Scientist: The target is a structural protein from Carboxylicivirga, possibly just one domain of it: MSAPWGIRNNNPGNLIYTNIKWNGKLPKEQNKDWRFEIFIAPEYGARAMIKVLKHDIEKGKNAVPALIEEYANKFENNTAAYINTIYQDLKVNTTAKLLPTTNTLRLLVLSITRVENGGNYSSSELFDKAYSMI

The starting binder is this nanobody: EVQLVESGGGLVQTGGSLRLSCTASGSMSKFFLMGWYRQVPGTQYELVAGIDSDGSIYYEDSVKGRFTISRDNAKNTLYLQMNSLKPEDTGMYYCAGPLDGYTRLSWGQGTQVTVSS

Where does it sit?

Colleague: Mostly on target loops. Numbering sequentially along each chain, binder L33, L47, D52, S56 and Y58 surround target W34, while binder D52 and D54 form salt bridges with target K28. Binder F32 covers target Y17, T18 and N19, and CDR3 reaches target I16, T18 and E70. All structures and binding effects here come from computation rather than measurement.

Scientist: Is I51A a stronger or a weaker binder than the start?

Colleague: Weaker, by prediction, with no reliable placement on the target. In CDR2, I51 only grazes target W34, so its value may lie in supporting the binder's own fold.

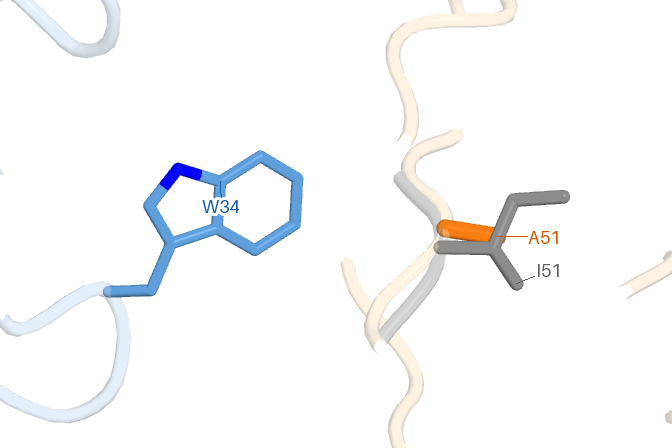
I51A beside target W34, with the old side chain gray, the new one orange and target residues blue. Dashes in these pictures mark polar contacts in a single prediction; some don't hold up in repeat predictions, and the text doesn't count them.

Scientist: Is the binder improved by T103D+L105F?

Colleague: It appears not; predicted binding worsens greatly, and the pose becomes uncertain. In CDR3, T103 lies at the edge of target I16 and E70, and L105 rests against I16. Aspartate might repel E70, or phenylalanine might crowd I16, but their effects can't be separated.

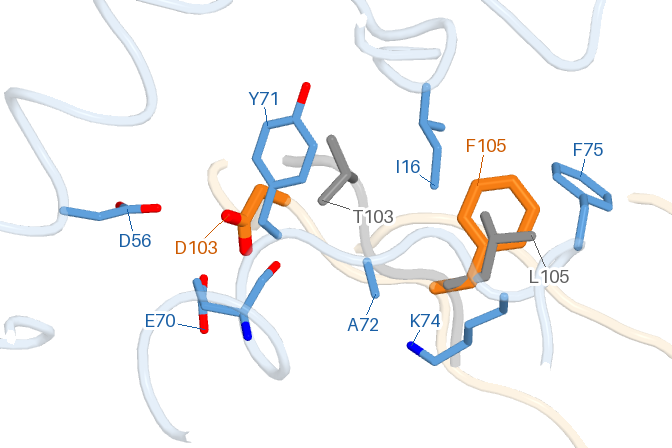
T103D+L105F laid onto the earlier design's pose, near target residues including I16, E70 and F75.

Scientist: Characterise the effect of Y58R+G101N.

Colleague: Unfavourable: modelled binding suffers, and no dependable pose emerges. Y58 in CDR2 lies against target W34, and G101 in CDR3 brushes target I20. Losing the aromatic ring or the glycine's flexibility could be responsible.

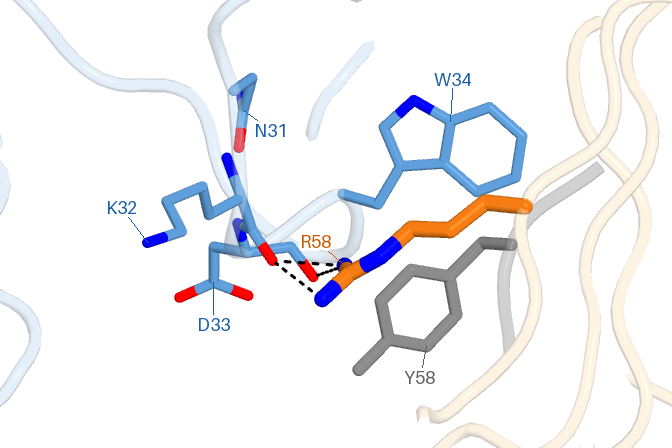
Y58R with target N31, K32, D33 and W34.

Scientist: Is Y102W a stronger binder than the starting design?

Colleague: No, it is predicted to be weaker. Y102 in CDR3 just reaches target T18. The larger ring may be hard to accommodate, though the variant's position is too uncertain to tell.

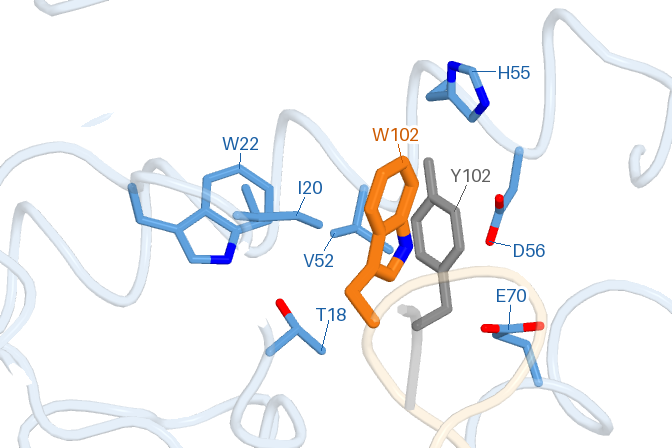
Y102W among target residues including T18, I20 and W22.

Scientist: Does Y58K+L105R make a better binder?

Colleague: Yes, in the predictions it does, and it becomes the working design. K58 keeps the tyrosine's contact with target W34 and adds a hydrogen bond to the backbone of target K32. R105 still lies against target I16, but also hydrogen-bonds to the target's R35 backbone and forms a salt bridge with its E76. Both side chains offer a greasy stem and a charged tip, which plausibly lets them preserve packing while reaching polar partners. Neither can take the credit alone.

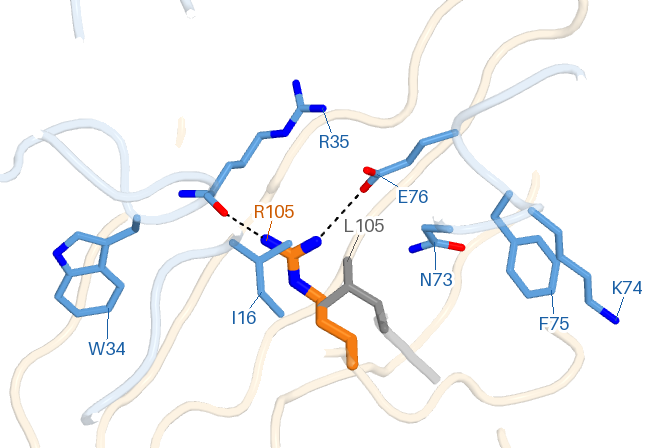
L105R with target residues including I16, R35 and E76.

Scientist: Which describes G50T on that background, stronger or weaker?

Colleague: Weaker, as computed. Glycine and threonine at this CDR2 position both skim target W34, so the contacts don't explain the loss. A branched side chain may disturb the neighbouring binder residues.

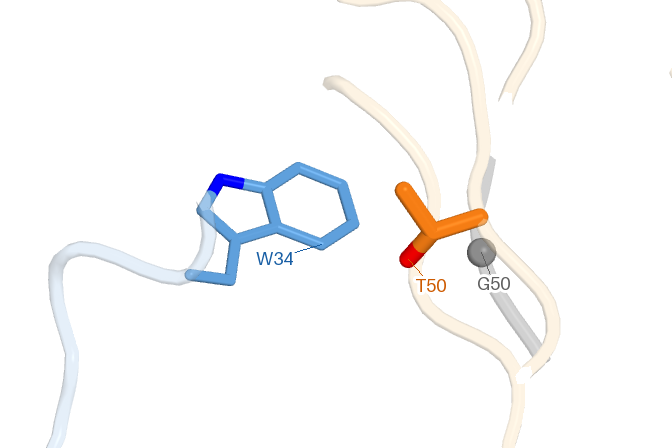
G50T next to target W34.

Scientist: Does G50T+P98N improve the binder?

Colleague: Apparently not; predicted binding worsens and the placement becomes unreliable. P98 in CDR3 sits against target I16 and T18, and asparagine would give up its rigid, nonpolar ring. But G50T, beside target W34, is unfavourable by itself, so P98N's share is unclear.

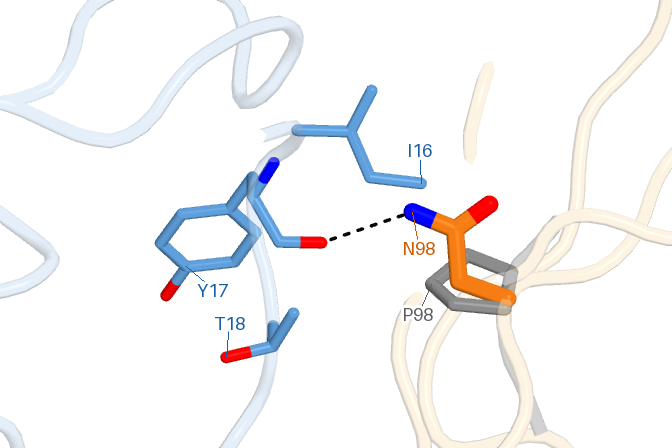
P98N with target I16, Y17 and T18.

Scientist: How would you characterise Y102E?

Colleague: Favourable: computed binding improves, and the replacement joins the working design. Glutamate, like tyrosine, makes only glancing contact with target T18 and I20, so no new interaction accounts for it. Given the tryptophan result, this peripheral spot may suit a smaller, polar side chain better than a ring.

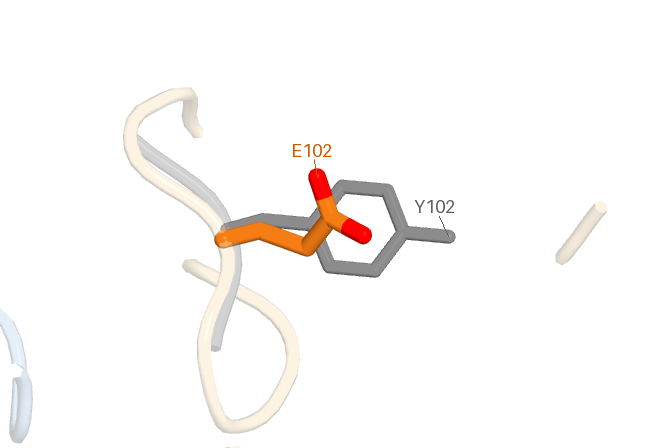
Y102E, with no target residue close enough to be drawn.

Scientist: Is D52L+D100S stronger than the working design?

Colleague: Yes, it is predicted to be stronger, and both replacements carry forward. In CDR2, L52 gives up the salt bridge to target K28 and instead nestles against K28 and W34. Leucine could suit lysine's hydrocarbon stem and the tryptophan ring, while binder D54 still pairs with the charge. In CDR3, S100 retains the aspartate's hydrogen bond to target N19. Either replacement, or both, may supply the gain.

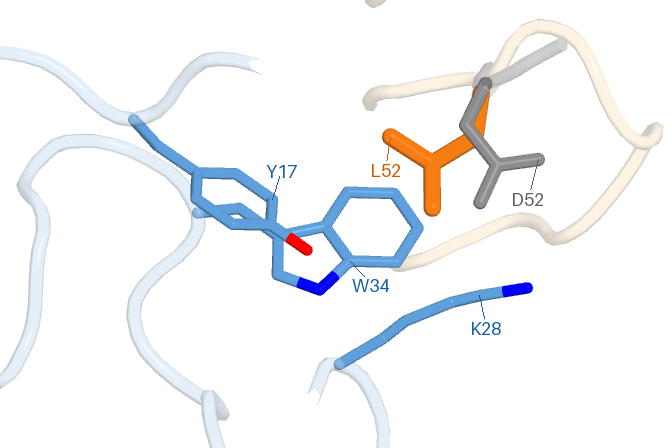
D52L with target Y17, K28 and W34.

Scientist: Do we get a better binder from D54R+K58R?

Colleague: No, a worse one is predicted. R54 replaces the salt bridge to target K28 with a positive charge close to that lysine. R58 keeps the hydrogen bond to target K32's backbone and the W34 contact, while its packing shifts from D33 to K32. Repulsion at position 54 seems the likelier cause, though it isn't isolated.

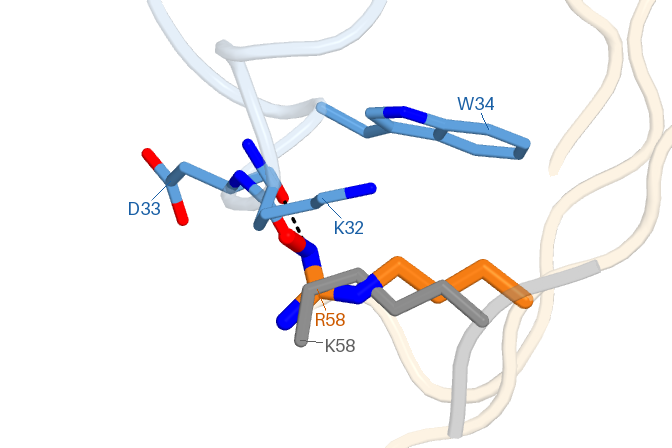
K58R with target K32, D33 and W34.

Scientist: Is L52W stronger or weaker than the working design?

Colleague: Far weaker in the model. Tryptophan still meets target K28 and W34, and binder P98 gains contact with target T18, but binder L33 and S56 both lose W34. The big ring seems to push W34 away from its other partners.

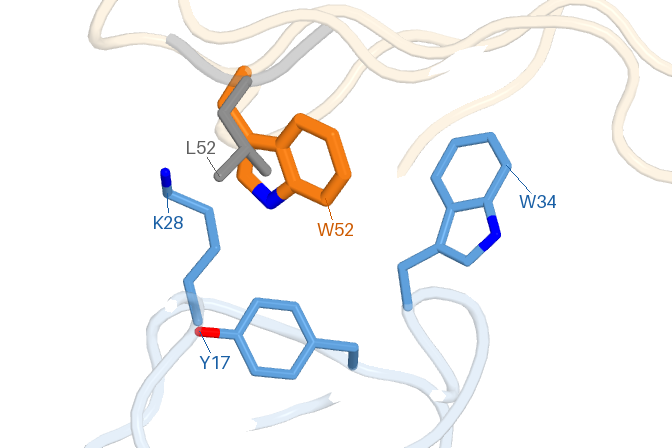
L52W with target Y17, K28 and W34.

Scientist: Is the binder improved by L33F+S56Q?

Colleague: It seems not; expected binding declines. F33 in CDR1 and Q56 in CDR2 both keep contact with target W34, but the serine's hydrogen bond to target K28 disappears, and framework L47 loses W34. Extra bulk at either position may upset the fit around that ring.

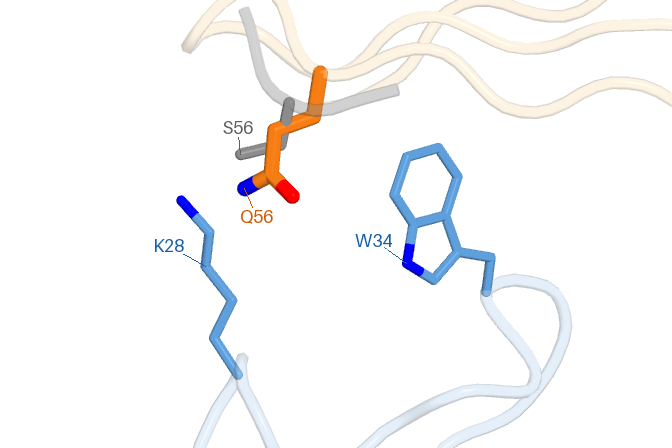
S56Q with target K28 and W34.

Scientist: Characterise F32V for me.

Colleague: Unfavourable: predicted binding suffers. In CDR1, phenylalanine spans target Y17, T18 and N19, whereas the shorter valine misses Y17. Binder L47 also loses target W34. Binder E102 gains a backbone hydrogen bond to target T18, which apparently doesn't compensate.

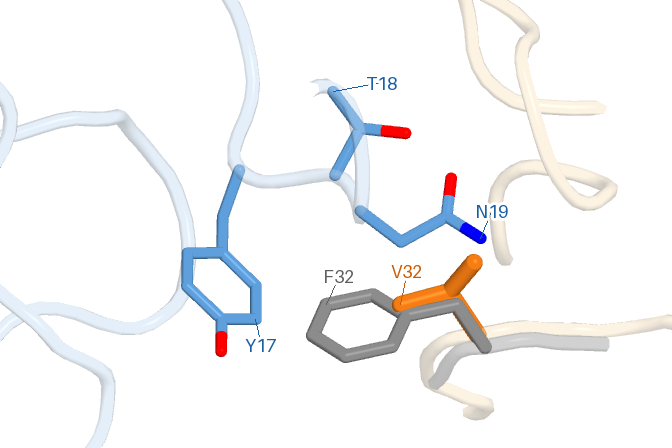
F32V with target Y17, T18 and N19.

Scientist: Is T103I stronger than the working design?

Colleague: No, about equivalent in the predictions, so T103 stays. Threonine lightly touches target I16, T18, I20, W22 and V52, while isoleucine settles against I20 and V52. That looks like a good hydrophobic match, yet closer packing brings no clear benefit here.

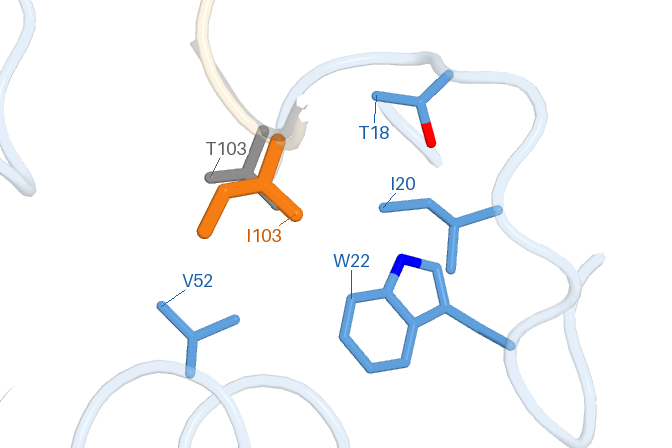
T103I with target T18, I20, W22 and V52.

Scientist: Does F32V+E102R make a better binder?

Colleague: No, a far worse one, as modelled. Again V32 misses target Y17 and binder L47 loses target W34. R102 makes a backbone hydrogen bond to target T18, but so does E102 with F32V alone. The larger drop suggests that arginine adds a penalty, perhaps through size or charge, which the contacts don't explain.

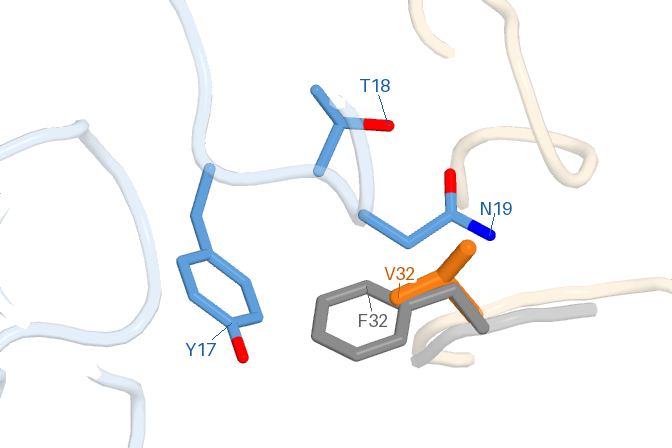
F32V with target Y17, T18 and N19.

Scientist: Which design is best overall?

Colleague: The one carrying D52L+Y58K+D100S+Y102E+L105R. It is predicted to bind far better than the start, with moderate confidence in the modelled interface. Its sequence is: EVQLVESGGGLVQTGGSLRLSCTASGSMSKFFLMGWYRQVPGTQYELVAGILSDGSIKYEDSVKGRFTISRDNAKNTLYLQMNSLKPEDTGMYYCAGPLSGETRRSWGQGTQVTVSS

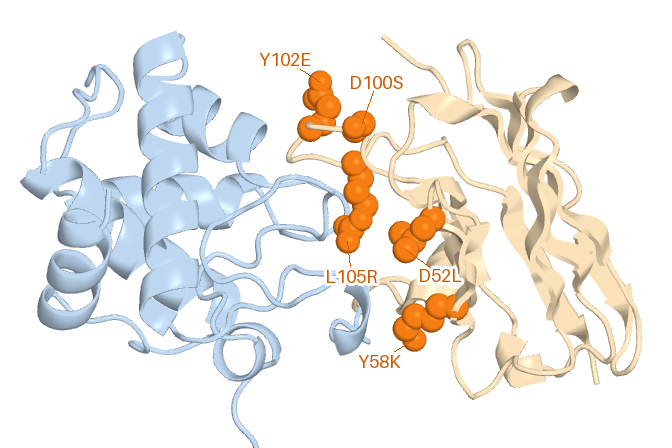
The final complex, with the target pale blue, the binder pale orange and side chains that differ from the start as orange spheres.

Scientist: What does this target want from a binder?

Colleague: The predictions favour a close fit around target W34, supplied by binder L33, L47, L52, S56 and K58. Position 52 appears to suit a medium-sized hydrophobic side chain, and position 32 an aromatic one that reaches target Y17. Binder P98 covers target I16, while framework Y45, Y94 and W107 gather against target F75.

Around that packing, they favour complementary polar groups: binder D54 and S56 for target K28, binder S100 for target N19, and binder R104 and R105 for target E70 and E76. Long, basic side chains at 58 and 105 can both pack and hydrogen-bond to the target's backbone. Some of these preferences rest on paired replacements or on contacts alone.

They also favour keeping G50 and I51, and glutamate at 102 over tyrosine, tryptophan or, probably, arginine. The things to avoid are extra bulk around target W34, a short side chain at binder position 32 and, less certainly, like charges facing target K28 or E70.